# Side-chain preferences at the interface of a nanobody with E_1r26

The surface of E_1r26 covered by the nanobody comprised two helical segments, a stretch of strand and the adjoining loops. It was rich in glutamate, with aromatic, aliphatic and basic side chains lying among the acidic ones.

Target sequence: MARPSNVKPSPHVIKSLEELREATASNRISVIVFTHPDSKRSKEIKEKLKKLAEEFPDVDIYLVDTSTNPEAREWYNITSVPTFVIEKGGEPLGEVKGPDIDKLRETLDELLARLEHHHHHH

Starting nanobody (VHH) sequence: QVQLQESGGGLVQAGGSLRLSCAASGSISSIYFMGWYRQAPGKQRELVAAIINSGITAYANSVKGRFTISRDNAANTVYLQMNSLKPEDTAVYYCNVRLKTEGFLSPGYWGQGTQVTVSS

In silico complex, binder last:
């Protein structure tokens, strides 16, 4: 299926819970990155996320600033940043707390492998 | 550990209404998230509506303005009022409940599902 001509750059910045819920309702895997935008840790994660987006073209990555998105923080029960939430069709598939990009990559590899296996069996 | 009792599904003509209920019981120290998902044949399960303890709600775009979620915290029960039903709302509806101690990652507890069929 061809992508829309107005493909959002990844990572995409989210401004509200409503926007987030609409974005993550798709049948693609979504990674939601809860962060605080001005910390050194946040800047380092952004660079790593750009690389991750290139490695996983079938995954959408969204950035959520917890200081300006309190409803999204509450919805996902986020108690520390960074936290990565993985969803598909509005259903949670995984969560990684802390800046562990390697664990996030490992989790994505496992989830994508499961989806490929599912297609072969169904 | 958590038991869910769903009710309220059935057959209804387009334009009609149904009210789904899901009551949670058992070892429920702190229910955080209560919601409804649906799955039509050949489609992926999708979130329809959910509400958390603080009262924040979310709805699928396809049901906004027609469906209303609410909860009775004393009864640990969530309701989905479905108005102006359309044939495309036909699906099995599943209740999902999550405890605060398990976090969002946890799949939580799922009901067995209740069929909603909307005829034209």
């Amino acid at each position: 299926m061809a992508r829309p001509s107005n493909v959002k750059p990844s990572p995409h910045v989210i401004k509200s819970l409503e926007e987030l819920r609409e974005a993550t309702a798709s049948n693609r895997i979504s990674v939601i990155v809860f962060t605080h935008p001005d910390s050194k840790r946040s800047k380092e994660i952004k660079e790593k996320l750009k690389k991750l987006a290139e490695e996983f073209p079938d995954v959408d990555i969204y950035l959520v600033d917890t200081s300006t998105n309190p409803e999204a923080r509450e919805w996902y029960n986020i108690t520390s940043v960074p936290t990565f939430v993985i969803e598909k069709g509005g259903e949670p598939l995984g969560e990684v707390k802390g800046p562990d990009i390697d664990k996030l990559r490992e989790t994505l590899d496992e989830l994508l492998a499961r989806l490929e296996h599912h297609h072969h069996h169904h | 550990q958590v038991q869910l009792q769903e009710s309220g599904g059935g057959l209804v003509q387009a334009g009609g209404s149904l009210r789904l209920s899901c009551a949670a019981s058992g070892s429920i120290s702190s229910i955080y998230f209560m919601g409804w998902y649906r799955q039509a044949p050949g489609k992926q399960r999708e979130l329809v509506a959910a509400i958390i303890n603080s009262g924040i709600t979310a709805y699928a775009n396809s049901v906004k303005g027609r469906f209303t979620i609410s909860r009775d915290n004393a009864a640990n029960t969530v309701y989905l009022q479905m108005n102006s039903l359309k044939p495309e709302d036909t699906a099995v509806y599943y209740c999902n409940v999550r405890l605060k101690t398990e976090g969002f990652l946890s799949p939580g507890y799922w009901g067995q599902g209740t069929q909603v069929t909307v005829s034209s």

Residues were numbered sequentially along each chain, without an antibody numbering scheme. Each design introduced a replacement into the working design, meaning the best sequence up to that point, and was compared with it. All structures and outcomes described here were predicted computationally, and none was measured in an experiment.

At the start, the binder's first two complementarity-determining regions, CDR1 and CDR2, gathered around Glu74 and Trp75 on a target helix. CDR3 lay against the target's Tyr76 and the strand residues Pro92 and Glu95, while the framework reached target Glu18, Glu22 and Glu91.

## CDR1 and CDR2 at the Trp75 helix

With Y32S in CDR1, predicted affinity fell sharply. The binder's Tyr32 had formed a hydrogen bond to the backbone of target Glu74 and rested against Asn77, whereas the serine design could not be placed reliably on the target. Serine retains a hydroxyl but holds it much closer to the main chain, so the reach or packing surface of the ring probably mattered.

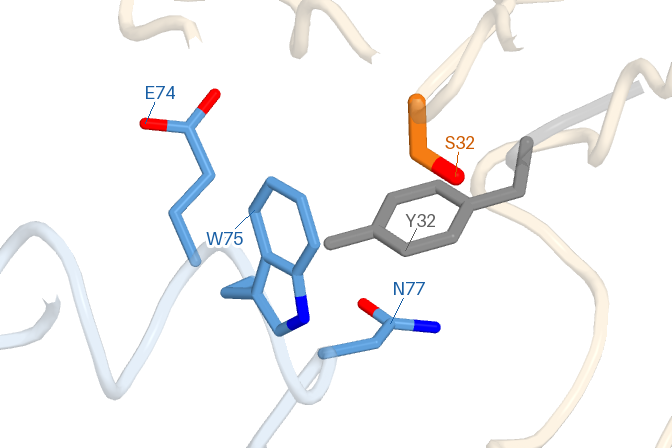
The Y32S replacement beside target Glu74, Trp75 and Asn77, with the old side chain in gray, the new one in orange and target residues in blue. Dashes in these pictures mark polar contacts in a single prediction; the discussion ignores those that don't recur across predictions.

Y32N, at the same position, underperformed the starting sequence in silico. Asn32 kept no stable contact with the target, losing the tyrosine's hold on both Glu74 and Asn77. Together with the serine result, this suggested that hydrogen-bonding capacity on a short side chain was insufficient here. Tyr32 was retained.

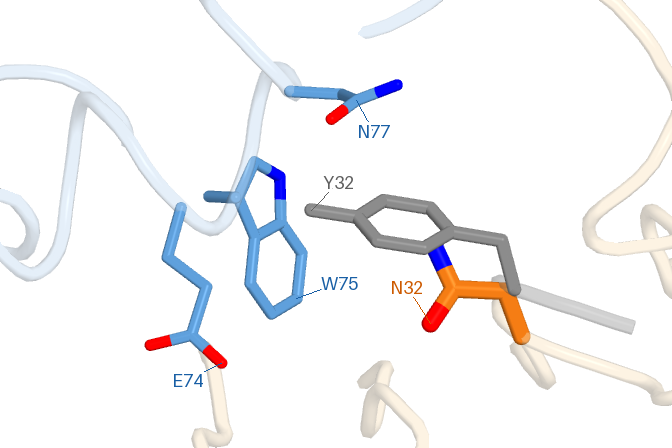
The Y32N replacement with target Glu74, Trp75 and Asn77.

The CDR2 replacement I56D caused a large fall in predicted affinity and was discarded. Ile56 had lain across target Glu71, Glu74 and Trp75, and with aspartate no dependable binding arrangement emerged. A likely explanation was that the replacement removed nonpolar cover from the tryptophan while bringing a negative charge toward the glutamates.

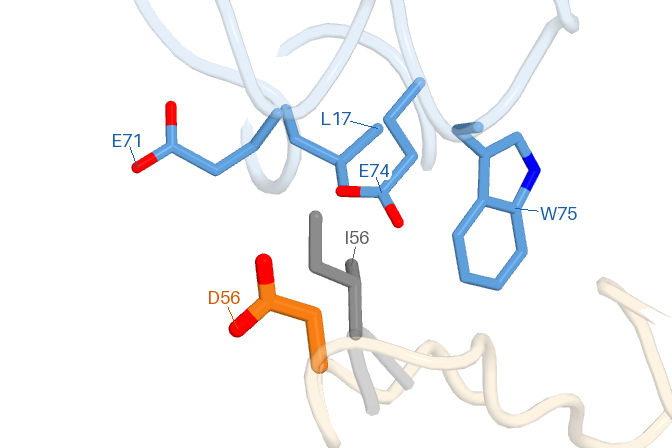
The I56D replacement among target Leu17, Glu71, Glu74 and Trp75.

F33E in CDR1 outperformed the starting sequence in silico and became the working design. Phe33 had simply packed against target Trp75. Glu33 kept that packing, added a hydrogen bond to the tryptophan and formed a salt bridge with target Arg21. Glutamate plausibly suited the site because its methylene groups can lie against a ring while its carboxylate engages polar partners.

The binder also shifted on the target. Its Tyr32 gained a hydrogen bond to the Trp75 backbone, and its Leu47 and Ala58 met target Arg21 and Leu17, respectively. In exchange, binder Arg45 lost its salt bridge with Glu91, Tyr32 left Asn77, and Ile52 left Glu74. The benefit may therefore have reflected the whole rearrangement.

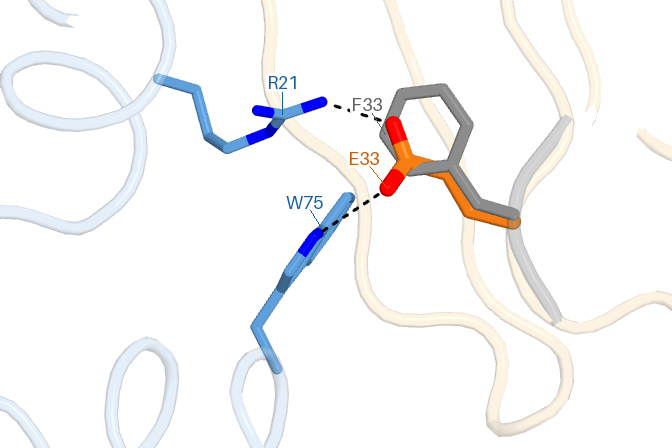
The F33E replacement near target Arg21 and Trp75, with the old binder superimposed on the new pose.

## CDR3 along the strand

Predicted affinity rose with S106A in CDR3, and the replacement was carried forward. Serine and alanine each only grazed target Pro92, so the contacts did not explain the gain.

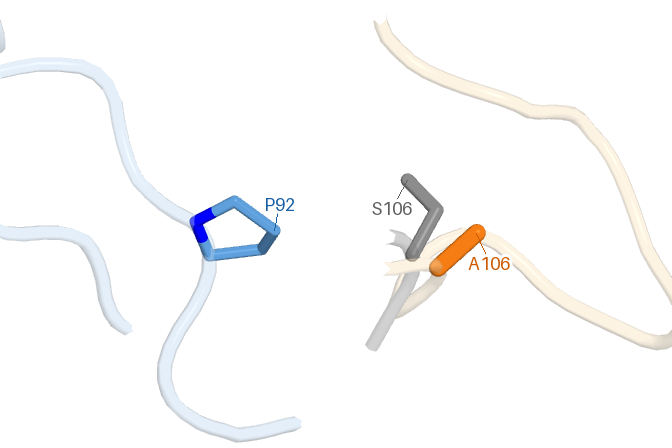
The S106A replacement next to target Pro92.

F104Y left predicted affinity essentially unchanged. Like the binder's Phe104, the tyrosine lay against target Tyr76, Val85 and Pro92, and it also contacted and hydrogen-bonded to Glu87. Elsewhere, the backbone of binder Tyr59 lost its hydrogen bond to target Glu18. These changes may have offset one another, or the new bond may only have repaid the cost of removing water from the hydroxyl. The working design kept phenylalanine.

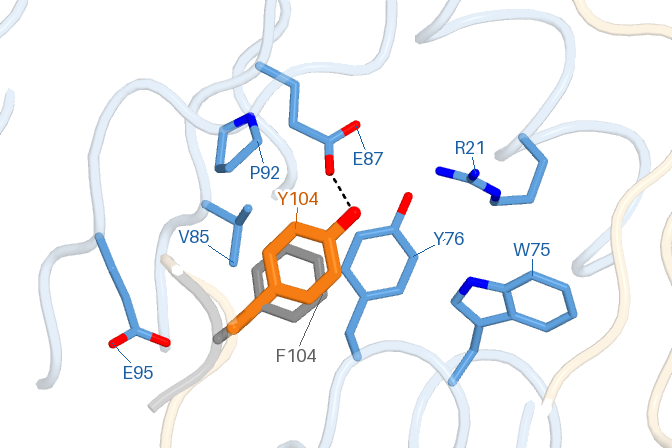
The F104Y replacement with surrounding target residues, including Tyr76, Val85, Glu87 and Pro92.

The design carrying L105D underperformed by a wide margin in silico and was set aside. Leu105 in CDR3 had rested on target Gly94 and Glu95, whereas Asp105 put its negative charge close to that of Glu95. Repulsion, combined with the loss of nonpolar packing, was the probable cause. Other contacts changed as well: binder Tyr37 reached target Gly90 and Glu91, and binder Gln44 traded Asn27 for Lys88, while binder Leu47 and Ile56 parted from Arg21 and Glu74, respectively.

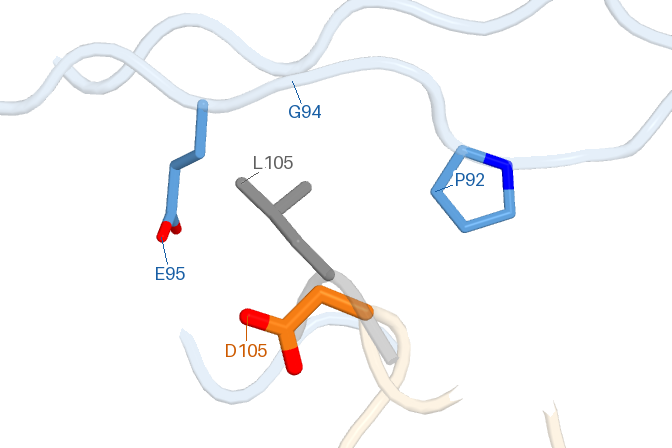
The L105D replacement alongside target Pro92, Gly94 and Glu95.

R98H, near the start of CDR3, raised predicted affinity and entered the working design. Arg98 had occupied a mixed environment, forming a salt bridge with target Glu87 and packing against Pro92, but also lying close to the positive charge of target Arg21. His98 made only glancing contact with Gly90, Glu91 and Pro92, and binder Asn96 gained a hydrogen bond to Glu91. Relief of repulsion or crowding may have outweighed the lost salt bridge.

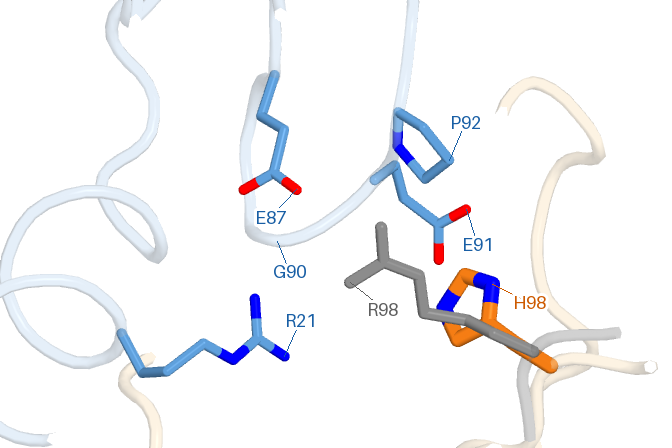
The R98H replacement with target Arg21, Glu87, Gly90, Glu91 and Pro92.

## The helical face and the base of CDR3

A58K in CDR2 lowered predicted affinity steeply, and alanine was kept. The binder's Ala58 had nestled among target Leu17, Glu18, Arg21 and Trp75, where the helical segments met. The lysine design yielded no trustworthy model of the complex. A space suited to a methyl group probably could not accept a long side chain, particularly one carrying a positive charge toward Arg21.

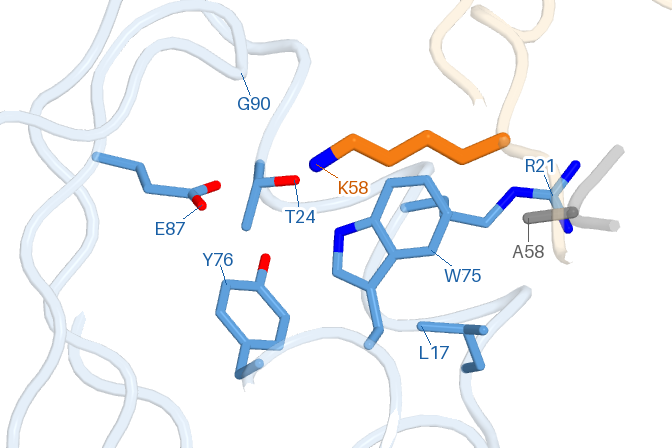
The A58K replacement and nearby target residues, including Leu17, Arg21, Trp75 and Tyr76.

At the base of CDR3, H98G outperformed the working design in silico and was adopted. The histidine's marginal contacts with target Gly90, Glu91 and Pro92 disappeared, and glycine made no lasting ones of its own. Further along the loop, however, binder Lys100 settled against target Asn77, Leu105 against Tyr76, and Pro107 against Glu91. Hydrogen bonds were lost between binder Glu33 and Trp75, and from binder Asn96 and the Gly108 backbone to Glu91.

Across arginine, histidine and glycine, predicted affinity thus rose as the side chain shrank and its direct contacts dwindled. Extra room or backbone freedom at this position may have let the rest of CDR3 fit more closely.

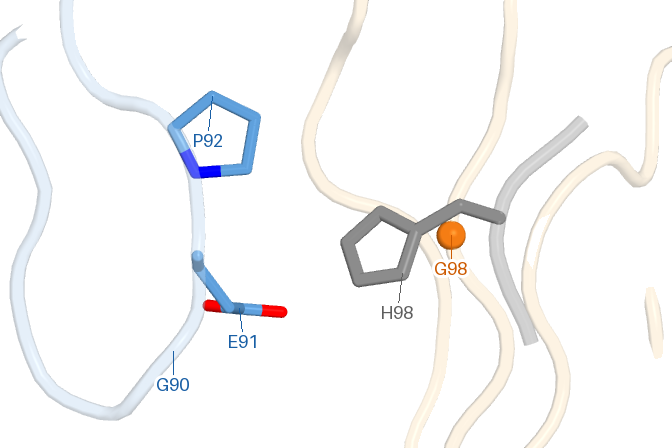
The H98G replacement opposite target Gly90, Glu91 and Pro92.

Y59T in CDR2 made no appreciable difference to predicted affinity and was not carried forward. Tyr59 had hydrogen-bonded to target Glu18 through its backbone, while Thr59 merely brushed that residue. Neither the ring nor this bond appeared to be essential.

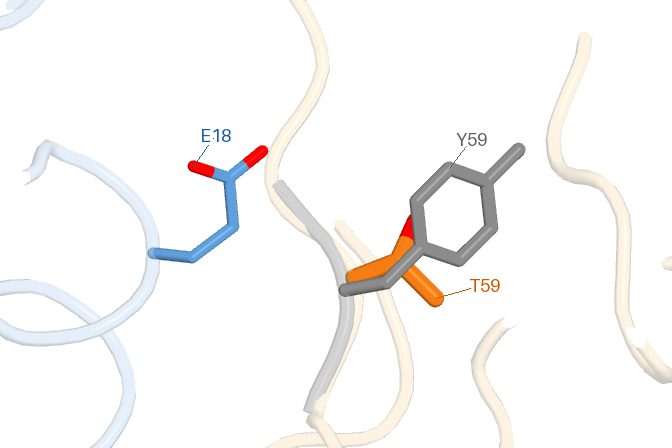
The Y59T replacement beside target Glu18.

The I56L design performed on a par with the working design in silico, so isoleucine stayed. Leucine preserved the packing against target Glu71, Glu74 and Trp75 and extended it to Leu17. Binder Glu33 regained its hydrogen bond to Trp75 and Ile52 its contact with Glu74, but binder Ala58 and Lys100 lost contact with Glu18 and Asn77, respectively. Set against the aspartate result, this suggested that position 56 needed nonpolar bulk, with some latitude in its branching.

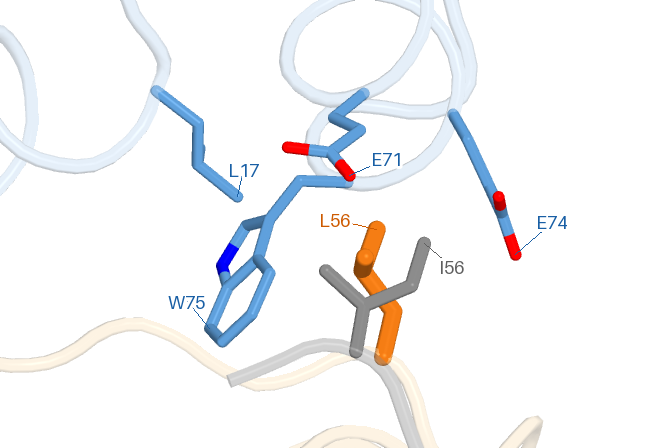
The I56L replacement among target Leu17, Glu71, Glu74 and Trp75.

Predicted affinity fell with A50L, also in CDR2, and the replacement was dropped. Both alanine and leucine packed against target Trp75. The leucine design even added contacts, from binder Tyr32 and Glu33 to Trp75 and from binder Leu47 to target Glu22. The contacts therefore did not account for the decline, although strain from a larger side chain beside the tryptophan was one possibility.

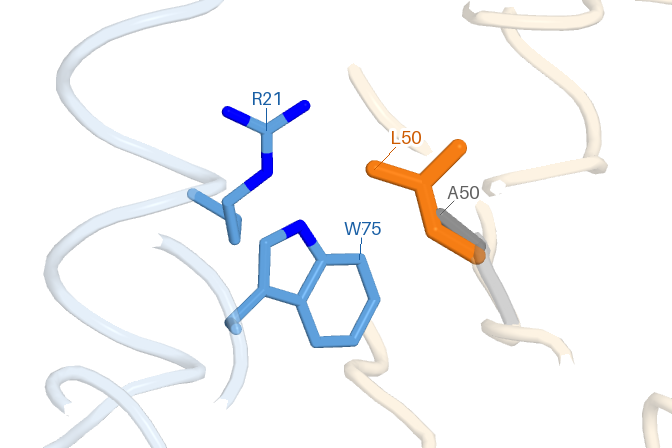
The A50L replacement near target Arg21 and Trp75.

## CDR3 between Tyr76 and the strand

P107F in CDR3 underperformed severely in silico, leaving proline in place. Pro107 had rested against target Glu91, but the phenylalanine found no stable partner. Hydrogen bonds from binder Gln44 to target Asn27 and from the binder's Gly103 backbone to target Asn77 were also lost, although that between Glu33 and Trp75 returned. Because proline restricts the backbone, it may have maintained a loop shape on which other contacts depended.

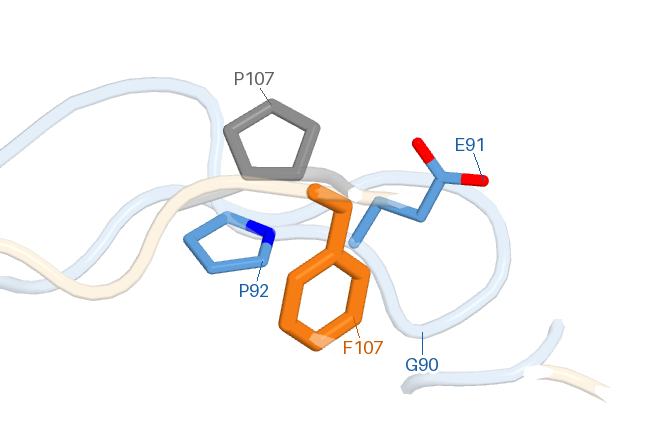
The P107F replacement with target Gly90, Glu91 and Pro92.

When F104Y was revisited, now with glycine at position 98, predicted affinity again held steady. In this setting the binder's Phe104 no longer had its earlier packing and only skimmed target Glu95, as did the tyrosine. The added hydroxyl apparently had little to engage, and the working design was unchanged.

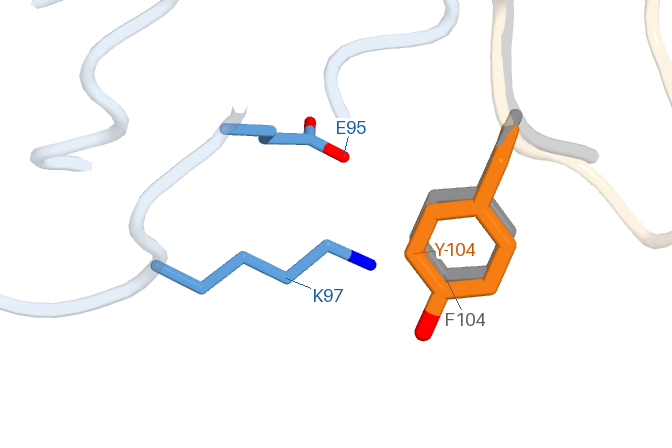
The F104Y replacement near target Glu95 and Lys97.

L105I reduced predicted affinity and was not retained. Leu105 had packed against target Tyr76 and Pro92, whereas isoleucine made only faint contact with these residues and Trp75. The binder's Gly103 lost its backbone hydrogen bond to Asn77 and its Pro107 left Glu91, while Glu33 recovered its bond to Trp75. Isoleucine branches closer to the backbone than leucine, so shape as well as hydrophobicity appeared to matter here.

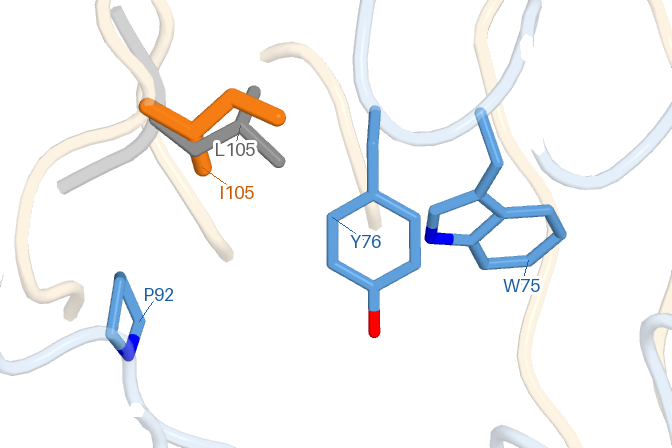
The L105I replacement beside target Trp75, Tyr76 and Pro92.

## The interface as a whole

The best design overall combined F33E, S106A and R98G, the last reached by way of histidine. It far outperformed the starting nanobody in silico, and its interface was modelled with confidence.

Final sequence: QVQLQESGGGLVQAGGSLRLSCAASGSISSIYEMGWYRQAPGKQRELVAAIINSGITAYANSVKGRFTISRDNAANTVYLQMNSLKPEDTAVYYCNVGLKTEGFLAPGYWGQGTQVTVSS

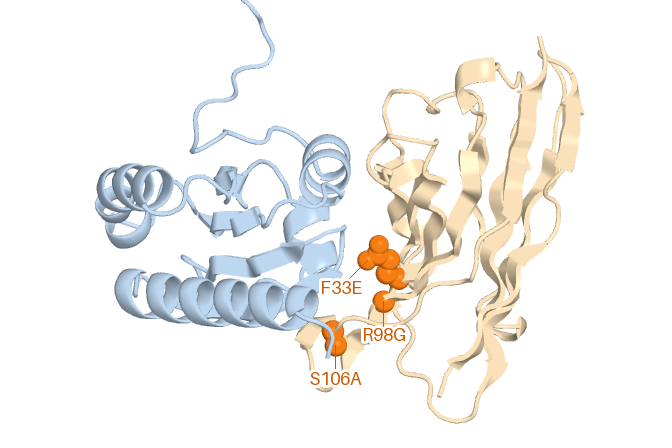
The whole final complex, with the target in pale blue, the binder in pale orange and the side chains that differ from the start as orange spheres.

On the helical face, the predictions favored a binder that surrounded target Trp75. This meant tyrosine at binder position 32 to reach the helix backbone, glutamate at 33 to pair with target Arg21, isoleucine or leucine at 56, and the small alanine at 50 and 58. In CDR3 they favored glycine at 98, alanine at 106, leucine at 105 against target Tyr76 and Pro92, and proline at 107 against target Glu91. Positions 59 and 104 tolerated the alternatives tried. Further polar contacts, including those of binder Ser54, Lys64 and Trp110 with target Glu74, Glu18 and Glu91, respectively, were present but never varied.

The predictions disfavored short polar residues at binder position 32, larger side chains at 50 and 58, isoleucine at 105 and phenylalanine in place of Pro107. Negative charge was favored at position 33, where the target offered an arginine partner, and strongly disfavored at 56 and 105, where it replaced nonpolar packing beside the target's glutamates.